The target was a DUF3263 domain-containing protein from Actinomycetes, and the sequence used may cover just one domain of it. The binding site was a short stretch of helix and loop in which acidic side chains flanked a hydrophobic patch.

Target sequence: MSRTDTQNEIVDFARKWQKFDGGPDEDIFVTFGLEPHEYFRRLKNILDNGNAALDPPAASELATVCAHRLRQRDVELIGQ

Starting design, a 72-residue minibinder: SEEEEEEEREEIILAELRRQAQEILPQVSPKMARRIRRALRNFWRSLKGRGEYLTEELAREFLAEIRRLAFR

The two are predicted to dock like this:
Amino acid sequence: MSRTDTQNEIVDFARKWQKFDGGPDEDIFVTFGLEPHEYFRRLKNILDNGNAALDPPAASELATVCAHRLRQRDVELIGQ
Amino acid sequence: SEEEEEEEREEIILAELRRQAQEILPQVSPKMARRIRRALRNFWRSLKGRGEYLTEELAREFLAEIRRLAFR
């Protein structure tokens, strides 16, 4: 599976869960093998690059979700 | 290094464990599916909290427990 296919899977999952704070931690882990901080970091990078097939309102909403979820975890990850 | 090789092996084992769990999820109720997802993440976090690597034996044992819950 190519990295482009993985990025598409991340965006598709994000669209599914955008109204639900980006999705439950366990759903993210089962789907991607990632903890939430890494998943949302990757999603933020995809959005920042502008390569997602998203209309601007959807991209803006997802960026807001990413910012919210990354703020929740910053203190715990910095301590590692 | 030995640590890097063990981490790479662990990633492969985890990916296979996740794949097999994902095959089970459509076969159970939504409530059981949530329970299985939580169990898998908690299992992984517990291993990492103890500084342990996931092995093929541990993954096999975990899957057997999940299948017992799902299909009994």

On the target, Phe29 and Val30 formed the hydrophobic patch, with Asp25, Glu26, Asp27 and Glu35 supplying negative charge around it. The binder met this surface with its first and second helices. All structures and outcomes here were computed, not measured, and real binding may differ from these predictions.

## Round 1: Ala21→Ile

Ala21, in the binder's first helix, had no stable contact with the target. With isoleucine there, the design was predicted to bind more tightly than the starting sequence, and it became the current lead.

Ile21 made no lasting contact either, but binder Leu40 now rested against target Val30 as well as Phe29. The larger side chain may have acted indirectly, by adjusting how the binder's helices sat together.

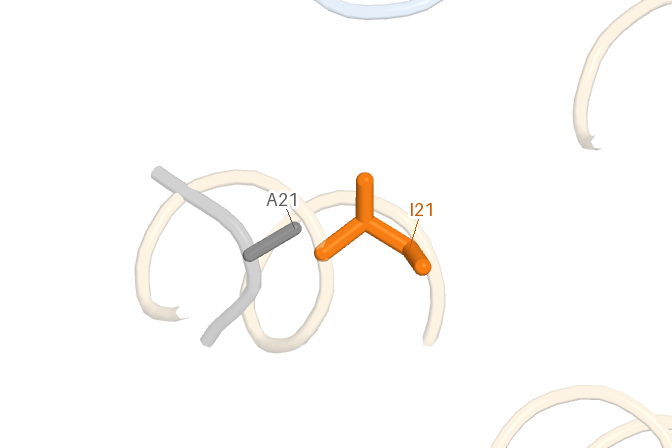
Ala21→Ile is shown with the old side chain in gray and the new one in orange; target residues, blue in close-ups, are too distant to appear here. Only one of the repeated predictions is pictured each time, with dashes for its possible hydrogen bonds; the discussion ignores those that don't recur across predictions.

## Round 2: Arg45→Glu

In the binder's second helix, Arg45 formed a salt bridge with target Glu35. The charge-reversed variant was predicted to bind far more weakly than the current lead and was dropped.

Glu45 sat close to target Glu35, so an attraction had probably turned into a repulsion. Elsewhere, binder Ile21 gained contact with target Val30, while binder Gln22 lost its contact with Val30 and binder Arg41 came away from target Phe29.

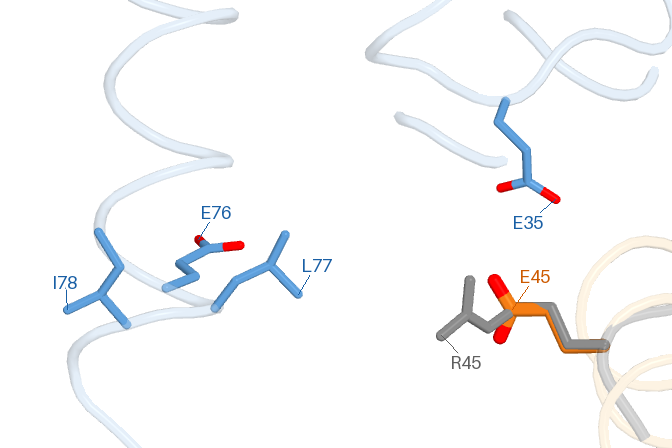
Arg45→Glu is shown with target Glu35, Glu76, Leu77 and Ile78.

## Round 3: Arg41→Glu

Binder Arg41, in the second helix, lay against target Asp25, Glu26 and Phe29 and formed salt bridges with Asp25 and Glu35. This variant was predicted to bind much worse, leaving the current lead in place.

It could not be placed reliably on the target, so its contacts were unknown. A negative side chain amid so many acidic groups was the likely problem.

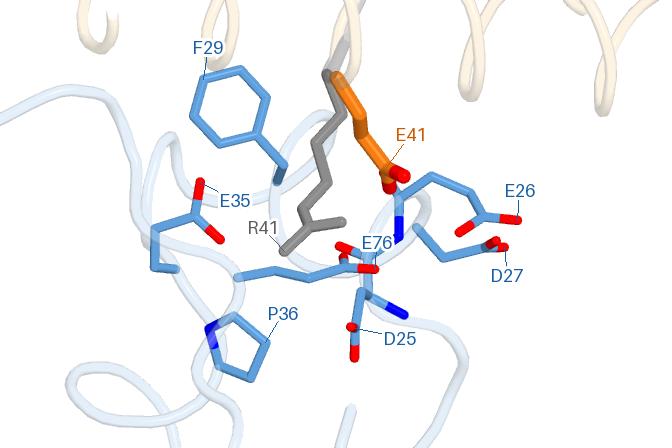
Arg41→Glu is overlaid on the earlier design's pose, near target residues including Asp25, Glu26, Phe29 and Glu35.

## Round 4: Lys48→Phe

Further along the binder's second helix, Lys48 made no consistent contact with the target. Phenylalanine here gave a design predicted to bind far more weakly, and it was not kept.

No dependable binding arrangement emerged, and the old contacts did not explain the loss. A position without a steady partner is not necessarily free to take any side chain.

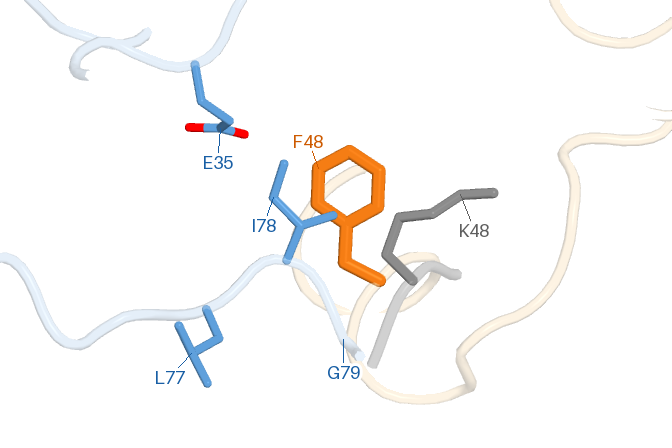
Lys48→Phe is superimposed on the earlier design's pose, with target Glu35, Leu77, Ile78 and Gly79.

## Round 5: Arg18→Ala + Arg38→Lys + Lys48→Glu

Arg18, in the binder's first helix, hydrogen-bonded to the backbone of target Phe29, Val30 and Thr31 and leaned on Phe32 and Gly33. In the second helix, Arg38 formed a salt bridge with target Glu26, while Lys48 had no regular partner. The combination was predicted to bind much worse than the current lead and was discarded.

Its position on the target was uncertain. Losing the arginine's hydrogen bonds or adding negative charge near an acidic site could have hurt, but no single mutation could be blamed.

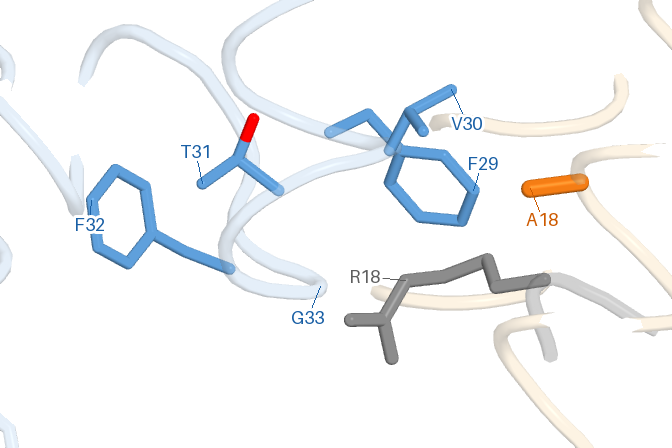
Arg18→Ala is shown beside the target stretch from Phe29 to Gly33.

## Round 6: Leu14→Ile

Binder Leu14, in the first helix, touched the ring of target Phe29. Exchanging it for its isomer produced a variant predicted to bind far more weakly, so leucine stayed.

The modelled complex was too uncertain to reveal new contacts. Isoleucine branches closer to the backbone and favors helices less than leucine does, which may have spoiled the fit against Phe29 despite its identical size.

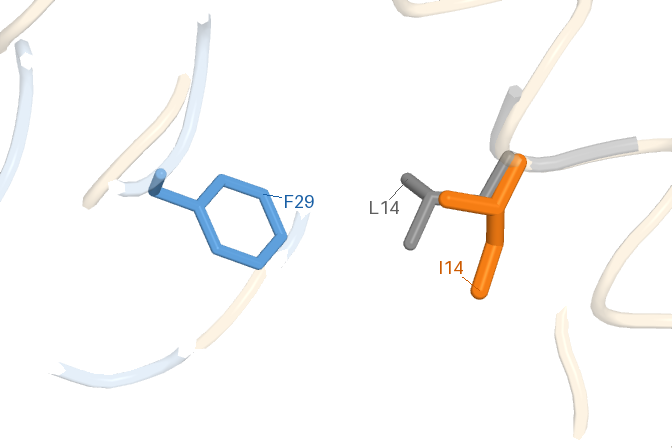
Leu14→Ile is laid onto the earlier design's pose next to target Phe29.

## Round 7: Arg37→Leu

From the binder's second helix, Arg37 reached across target Glu26, Asp27 and Val30, making a salt bridge with Asp27. The leucine variant was predicted to bind worse, and the current lead stood.

Leu37 retained only the contact with Val30. Binder Arg34 picked up salt bridges with target Glu26 and Asp27, while binder Arg38 lost its bridge to Glu26. Leucine apparently served the hydrophobic part of this spot but offered little to the acidic part.

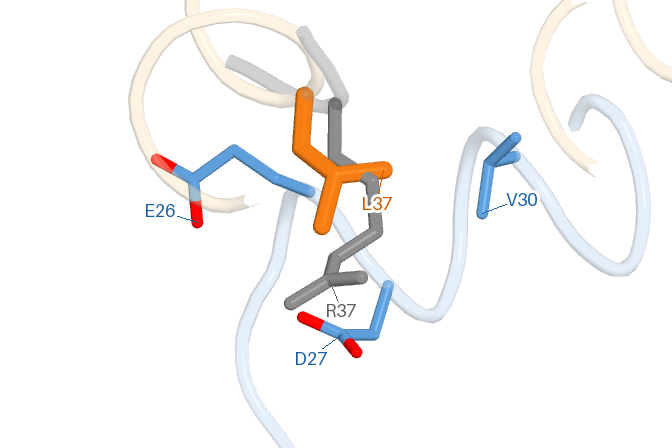
Arg37→Leu is shown with target Glu26, Asp27 and Val30.

## Round 8: Arg38→Asn + Arg45→Tyr + Lys48→Gln

These mutations all lay in the binder's second helix, where Arg38 paired with target Glu26, Arg45 paired with target Glu35, and Lys48 had no stable contact. Predicted to bind much more weakly, the variant was set aside.

It had no trustworthy placement on the target. Each mutation removed a positive charge, plausibly reducing attraction to the acidic site, although their separate effects could not be distinguished.

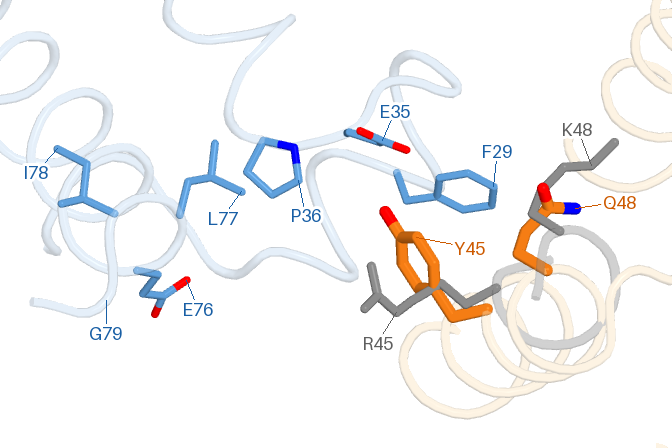
Arg45→Tyr and Lys48→Gln are shown with target Phe29, Glu35, Pro36 and Glu76 through Gly79.

## Round 9: Arg37→Glu + Arg45→Met + Lys48→Asn

In the same helix, binder Arg37 bridged to target Asp27 and touched Glu26 and Val30, binder Arg45 bridged to target Glu35, and Lys48 lacked a steady partner. The resulting design was predicted to bind far worse and did not replace the current lead.

The prediction did not settle on a clear complex. Glutamate at position 37 would probably face the target's Glu26 and Asp27, but the other lost positive charges might have mattered as much as that repulsion.

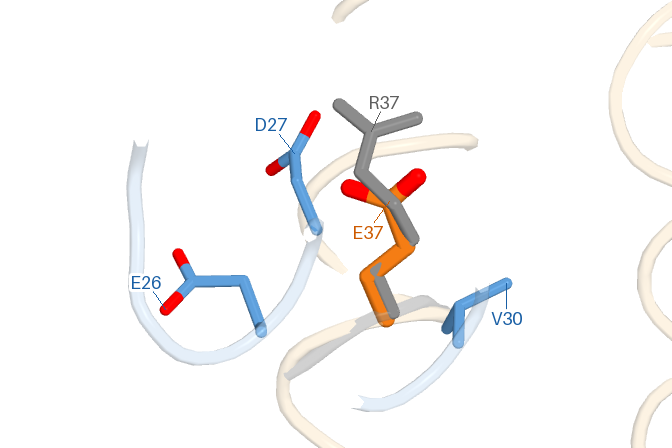
Arg37→Glu is overlaid on the earlier design's pose beside target Glu26, Asp27 and Val30.

## Round 10: Arg18→Tyr

This round changed only binder Arg18, which hydrogen-bonded to the target backbone from Phe29 to Thr31 and touched Phe32 and Gly33. With tyrosine, the binder was predicted to bind much more weakly, so arginine was retained.

No reliable contacts could be read. One possibility was that a broad, rigid ring fitted poorly where the flexible arginine had followed the target's backbone.

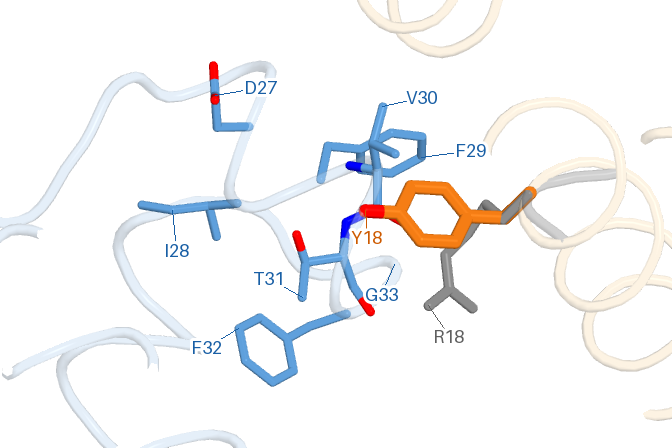
Arg18→Tyr is superimposed on the earlier design's pose, along target Asp27 through Gly33.

## Round 11: Lys48→His

Binder Lys48, with no persistent target contact, was next replaced by histidine. The variant was predicted to bind about as well as the current lead, which stayed unchanged.

His48 likewise found no steady partner. Because histidine is mostly neutral, a positive charge seemed unnecessary here, and the earlier loss with phenylalanine may have reflected that residue's greater bulk or hydrophobicity.

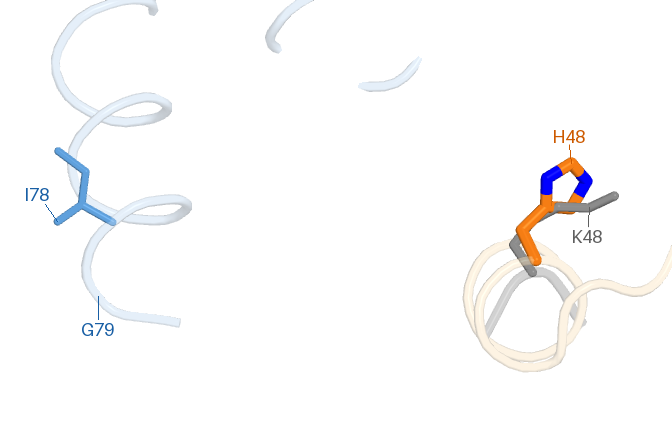
Lys48→His is shown with target Ile78 and Gly79.

## Round 12: Arg37→Gly

This mutation removed the binder side chain that lay across target Glu26, Asp27 and Val30 and paired with Asp27. The design was predicted to bind more weakly and was not carried forward.

Gly37 only grazed Glu26 and Val30, and binder Arg41 lost contact with target Glu26. As with leucine, the missing salt bridge was a likely cost, and glycine may also have loosened the helix.

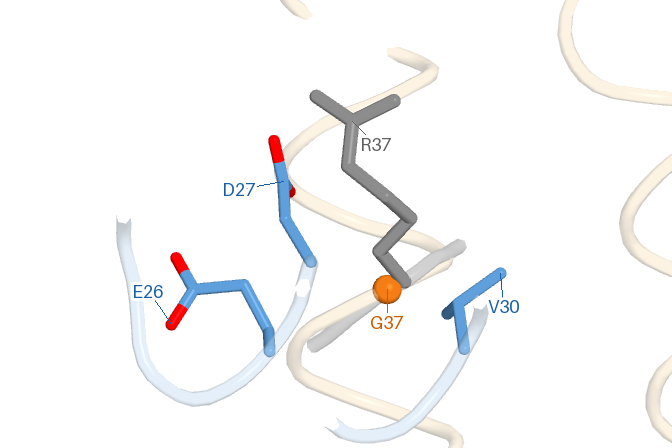
Arg37→Gly is shown opposite target Glu26, Asp27 and Val30.

## Round 13: Leu14→Val + Arg18→Glu + Leu40→Phe

In the binder's first helix, Leu14 touched target Phe29, and Arg18 ran along the target from Phe29 to Gly33. Leu40, in the second helix, covered target Phe29 and Val30. Together the mutations gave a variant predicted to bind much worse, and none was kept.

Its binding geometry was unresolved. Reshaping the hydrophobic surface and adding an acidic residue could each have contributed, but this round did not separate them.

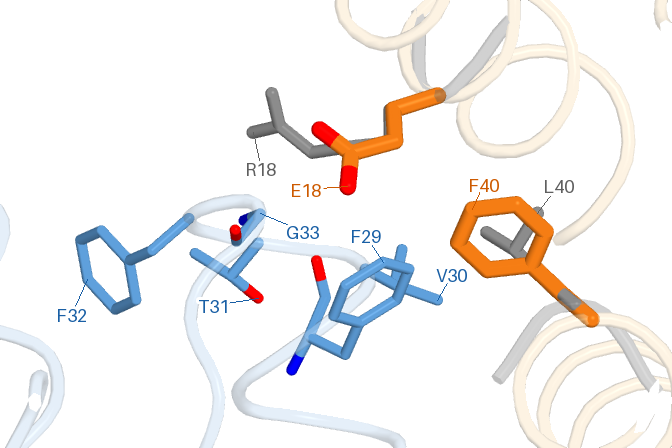
Arg18→Glu and Leu40→Phe are laid onto the earlier design's pose, with target Phe29 through Gly33.

## Round 14: Trp44→Phe

Trp44, in the binder's second helix, sat against target Phe29. The version with the smaller ring was predicted to bind worse, so tryptophan remained.

Phe44 still touched Phe29, and the contacts alone did not account for the difference. Tryptophan's broader ring may simply have buried more of the patch.

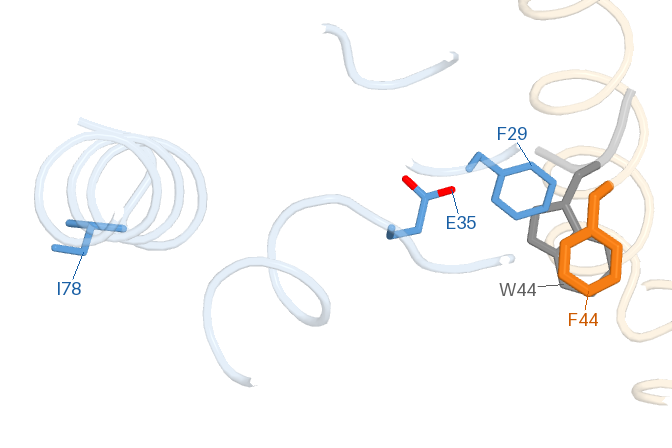
Trp44→Phe is shown with target Phe29, Glu35 and Ile78.

## Round 15: Arg37→Lys

Lysine replaced the binder arginine that contacted target Glu26, Asp27 and Val30 and formed a salt bridge with Asp27. This design was predicted to bind far more tightly and became the current lead, carrying Ile21 and Lys37.

Lys37 kept the same partners and the salt bridge, while binder Arg41 lost contact with target Glu26. These contacts did not explain so large a gain. Lysine's compact charged tip may have fitted better while preserving the attraction that leucine and glycine lacked.

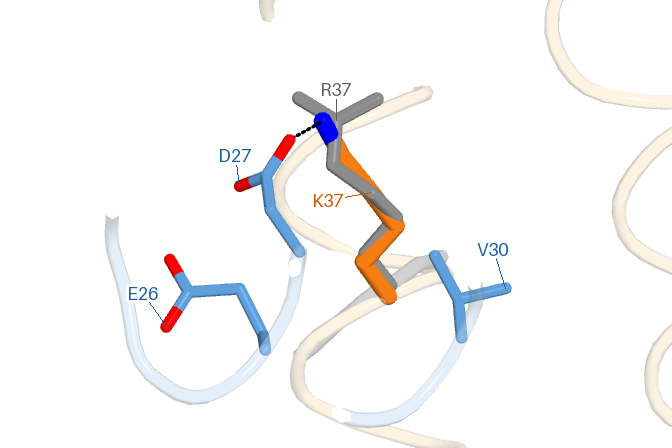
Arg37→Lys is shown alongside target Glu26, Asp27 and Val30.

## Round 16: Arg18→Ile

In the current lead, binder Arg18 still hydrogen-bonded to the backbone of target Phe29, Val30 and Thr31 and rested on Phe32 and Gly33. Isoleucine left predicted binding essentially unchanged, and the mutation was not adopted.

Ile18 only brushed Phe29, Val30 and Gly33, but binder Gln22 gained a hydrogen bond to the backbone of target Val30, perhaps compensating. Arginine thus appeared dispensable, at least with Lys37 present, suggesting that tyrosine had suffered from more than lost hydrogen bonds.

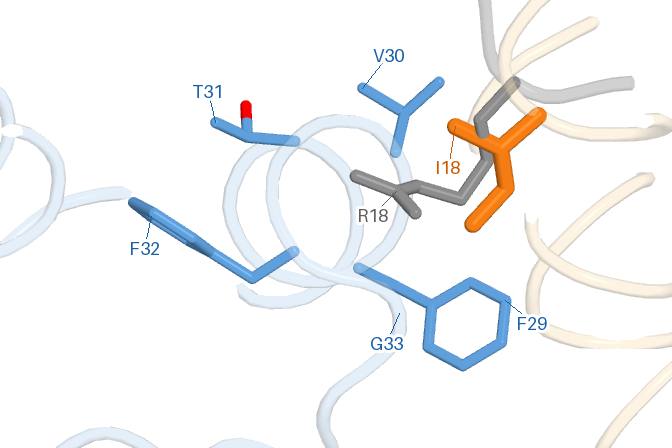
Arg18→Ile is shown with target Phe29 through Gly33.

## Round 17: Ala15→Arg + Arg41→Trp + Arg72→Asn

Neither Ala15, in the binder's first helix, nor Arg72, in its terminal loop, had a steady target contact. Binder Arg41 touched target Asp25 and Phe29 and bridged to Asp25 and Glu35. The variant was predicted to bind better, and all three mutations passed into the current lead.

Trp41 gave up the salt bridges but spread over target Asp25, Glu26, Phe29, Glu35 and Pro36. Binder Trp44 gained a hydrogen bond to target Glu35, as did binder Gln22 to the backbone of target Val30. Arg15 and Asn72 made no stable contact. Broader packing by Trp41 was a plausible explanation, though no variant tested it alone.

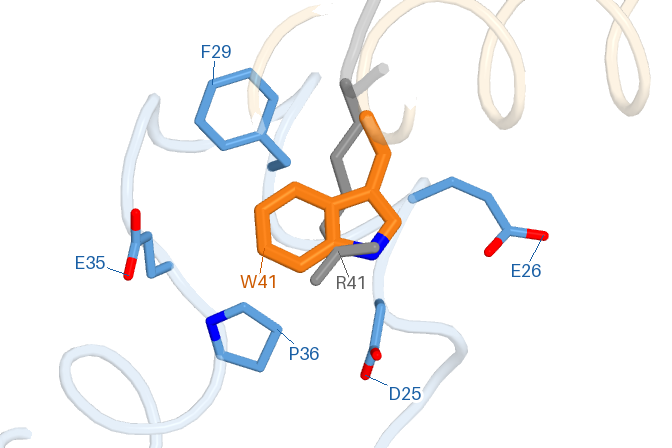
Arg41→Trp is shown with target Asp25, Glu26, Phe29, Glu35 and Pro36.

## Round 18: Arg18→His + Leu40→Trp + Trp41→Phe

Binder Arg18 followed the target from Phe29 to Gly33, Leu40 covered target Phe29 and Val30, and Trp41 touched target Asp25, Glu26, Phe29, Glu35 and Pro36. With these replaced, the design was predicted to bind more weakly, and the current lead held.

His18 still touched Phe32 and Gly33 but hydrogen-bonded only to the Thr31 backbone. Trp40 kept leucine's partners, whereas Phe41 no longer reached Glu35 or Pro36. Binder Arg34 also lost salt bridges to target Glu26 and Asp27, and binder Lys37 parted from Glu26. The thinner interface probably explained the decline, which could not be assigned to one mutation.

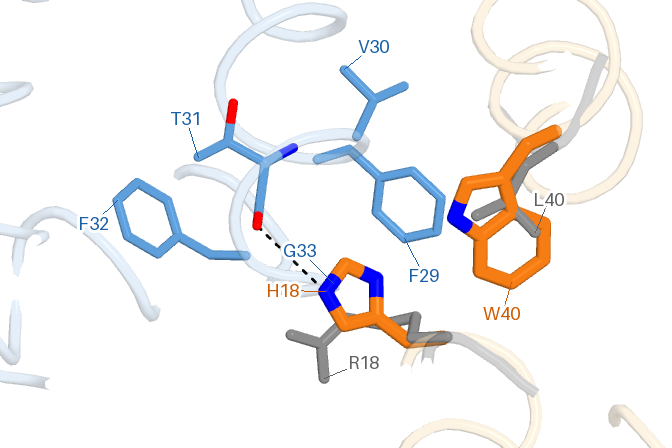
Arg18→His and Leu40→Trp are shown with the old binder laid onto the new pose, beside target Phe29 through Gly33.

## The best design and what the target wants

The round 17 design was the best overall and was predicted to bind far more tightly than the start, with a confidently modelled interface. It carried Ala15→Arg + Ala21→Ile + Arg37→Lys + Arg41→Trp + Arg72→Asn.

Final sequence: SEEEEEEEREEIILRELRRQIQEILPQVSPKMARRIKRALWNFWRSLKGRGEYLTEELAREFLAEIRRLAFN

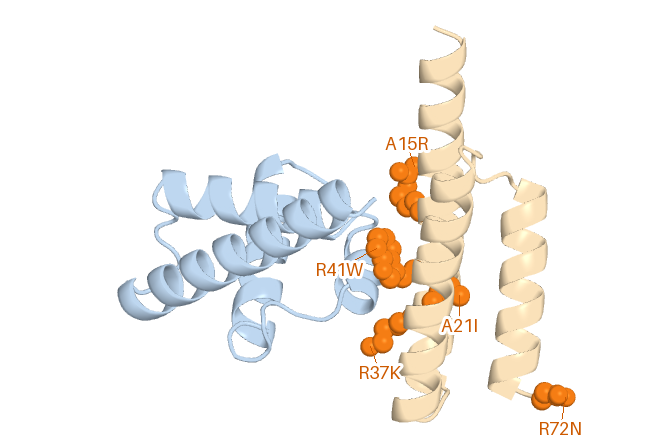
The whole final complex is shown with the target in pale blue, the binder in pale orange and the side chains that differ from the start as orange spheres.

The predictions favored a closely fitted hydrophobic surface over target Phe29 and Val30, built from binder leucines at 14 and 40 and tryptophans at 41 and 44, with Ile21 apparently helping indirectly. The evidence for Leu40 and Trp41 came only from combined mutations. Around this core, they favored positive side chains facing target Glu26 and Asp27: lysine at binder position 37 above all, accompanied by Arg34 and Arg38. Binder Arg18 and Gln22 supplied hydrogen bonds to the target backbone, although position 18 also tolerated isoleucine.

The predictions disfavored acidic residues at binder positions 41 and 45, uncharged replacements at 37, isoleucine at 14, a smaller ring at 44, tyrosine at 18 and phenylalanine at 48. Overall, they favored a binder that covered the target's hydrophobic patch broadly and met its acidic rim with positive or hydrogen-bonding side chains.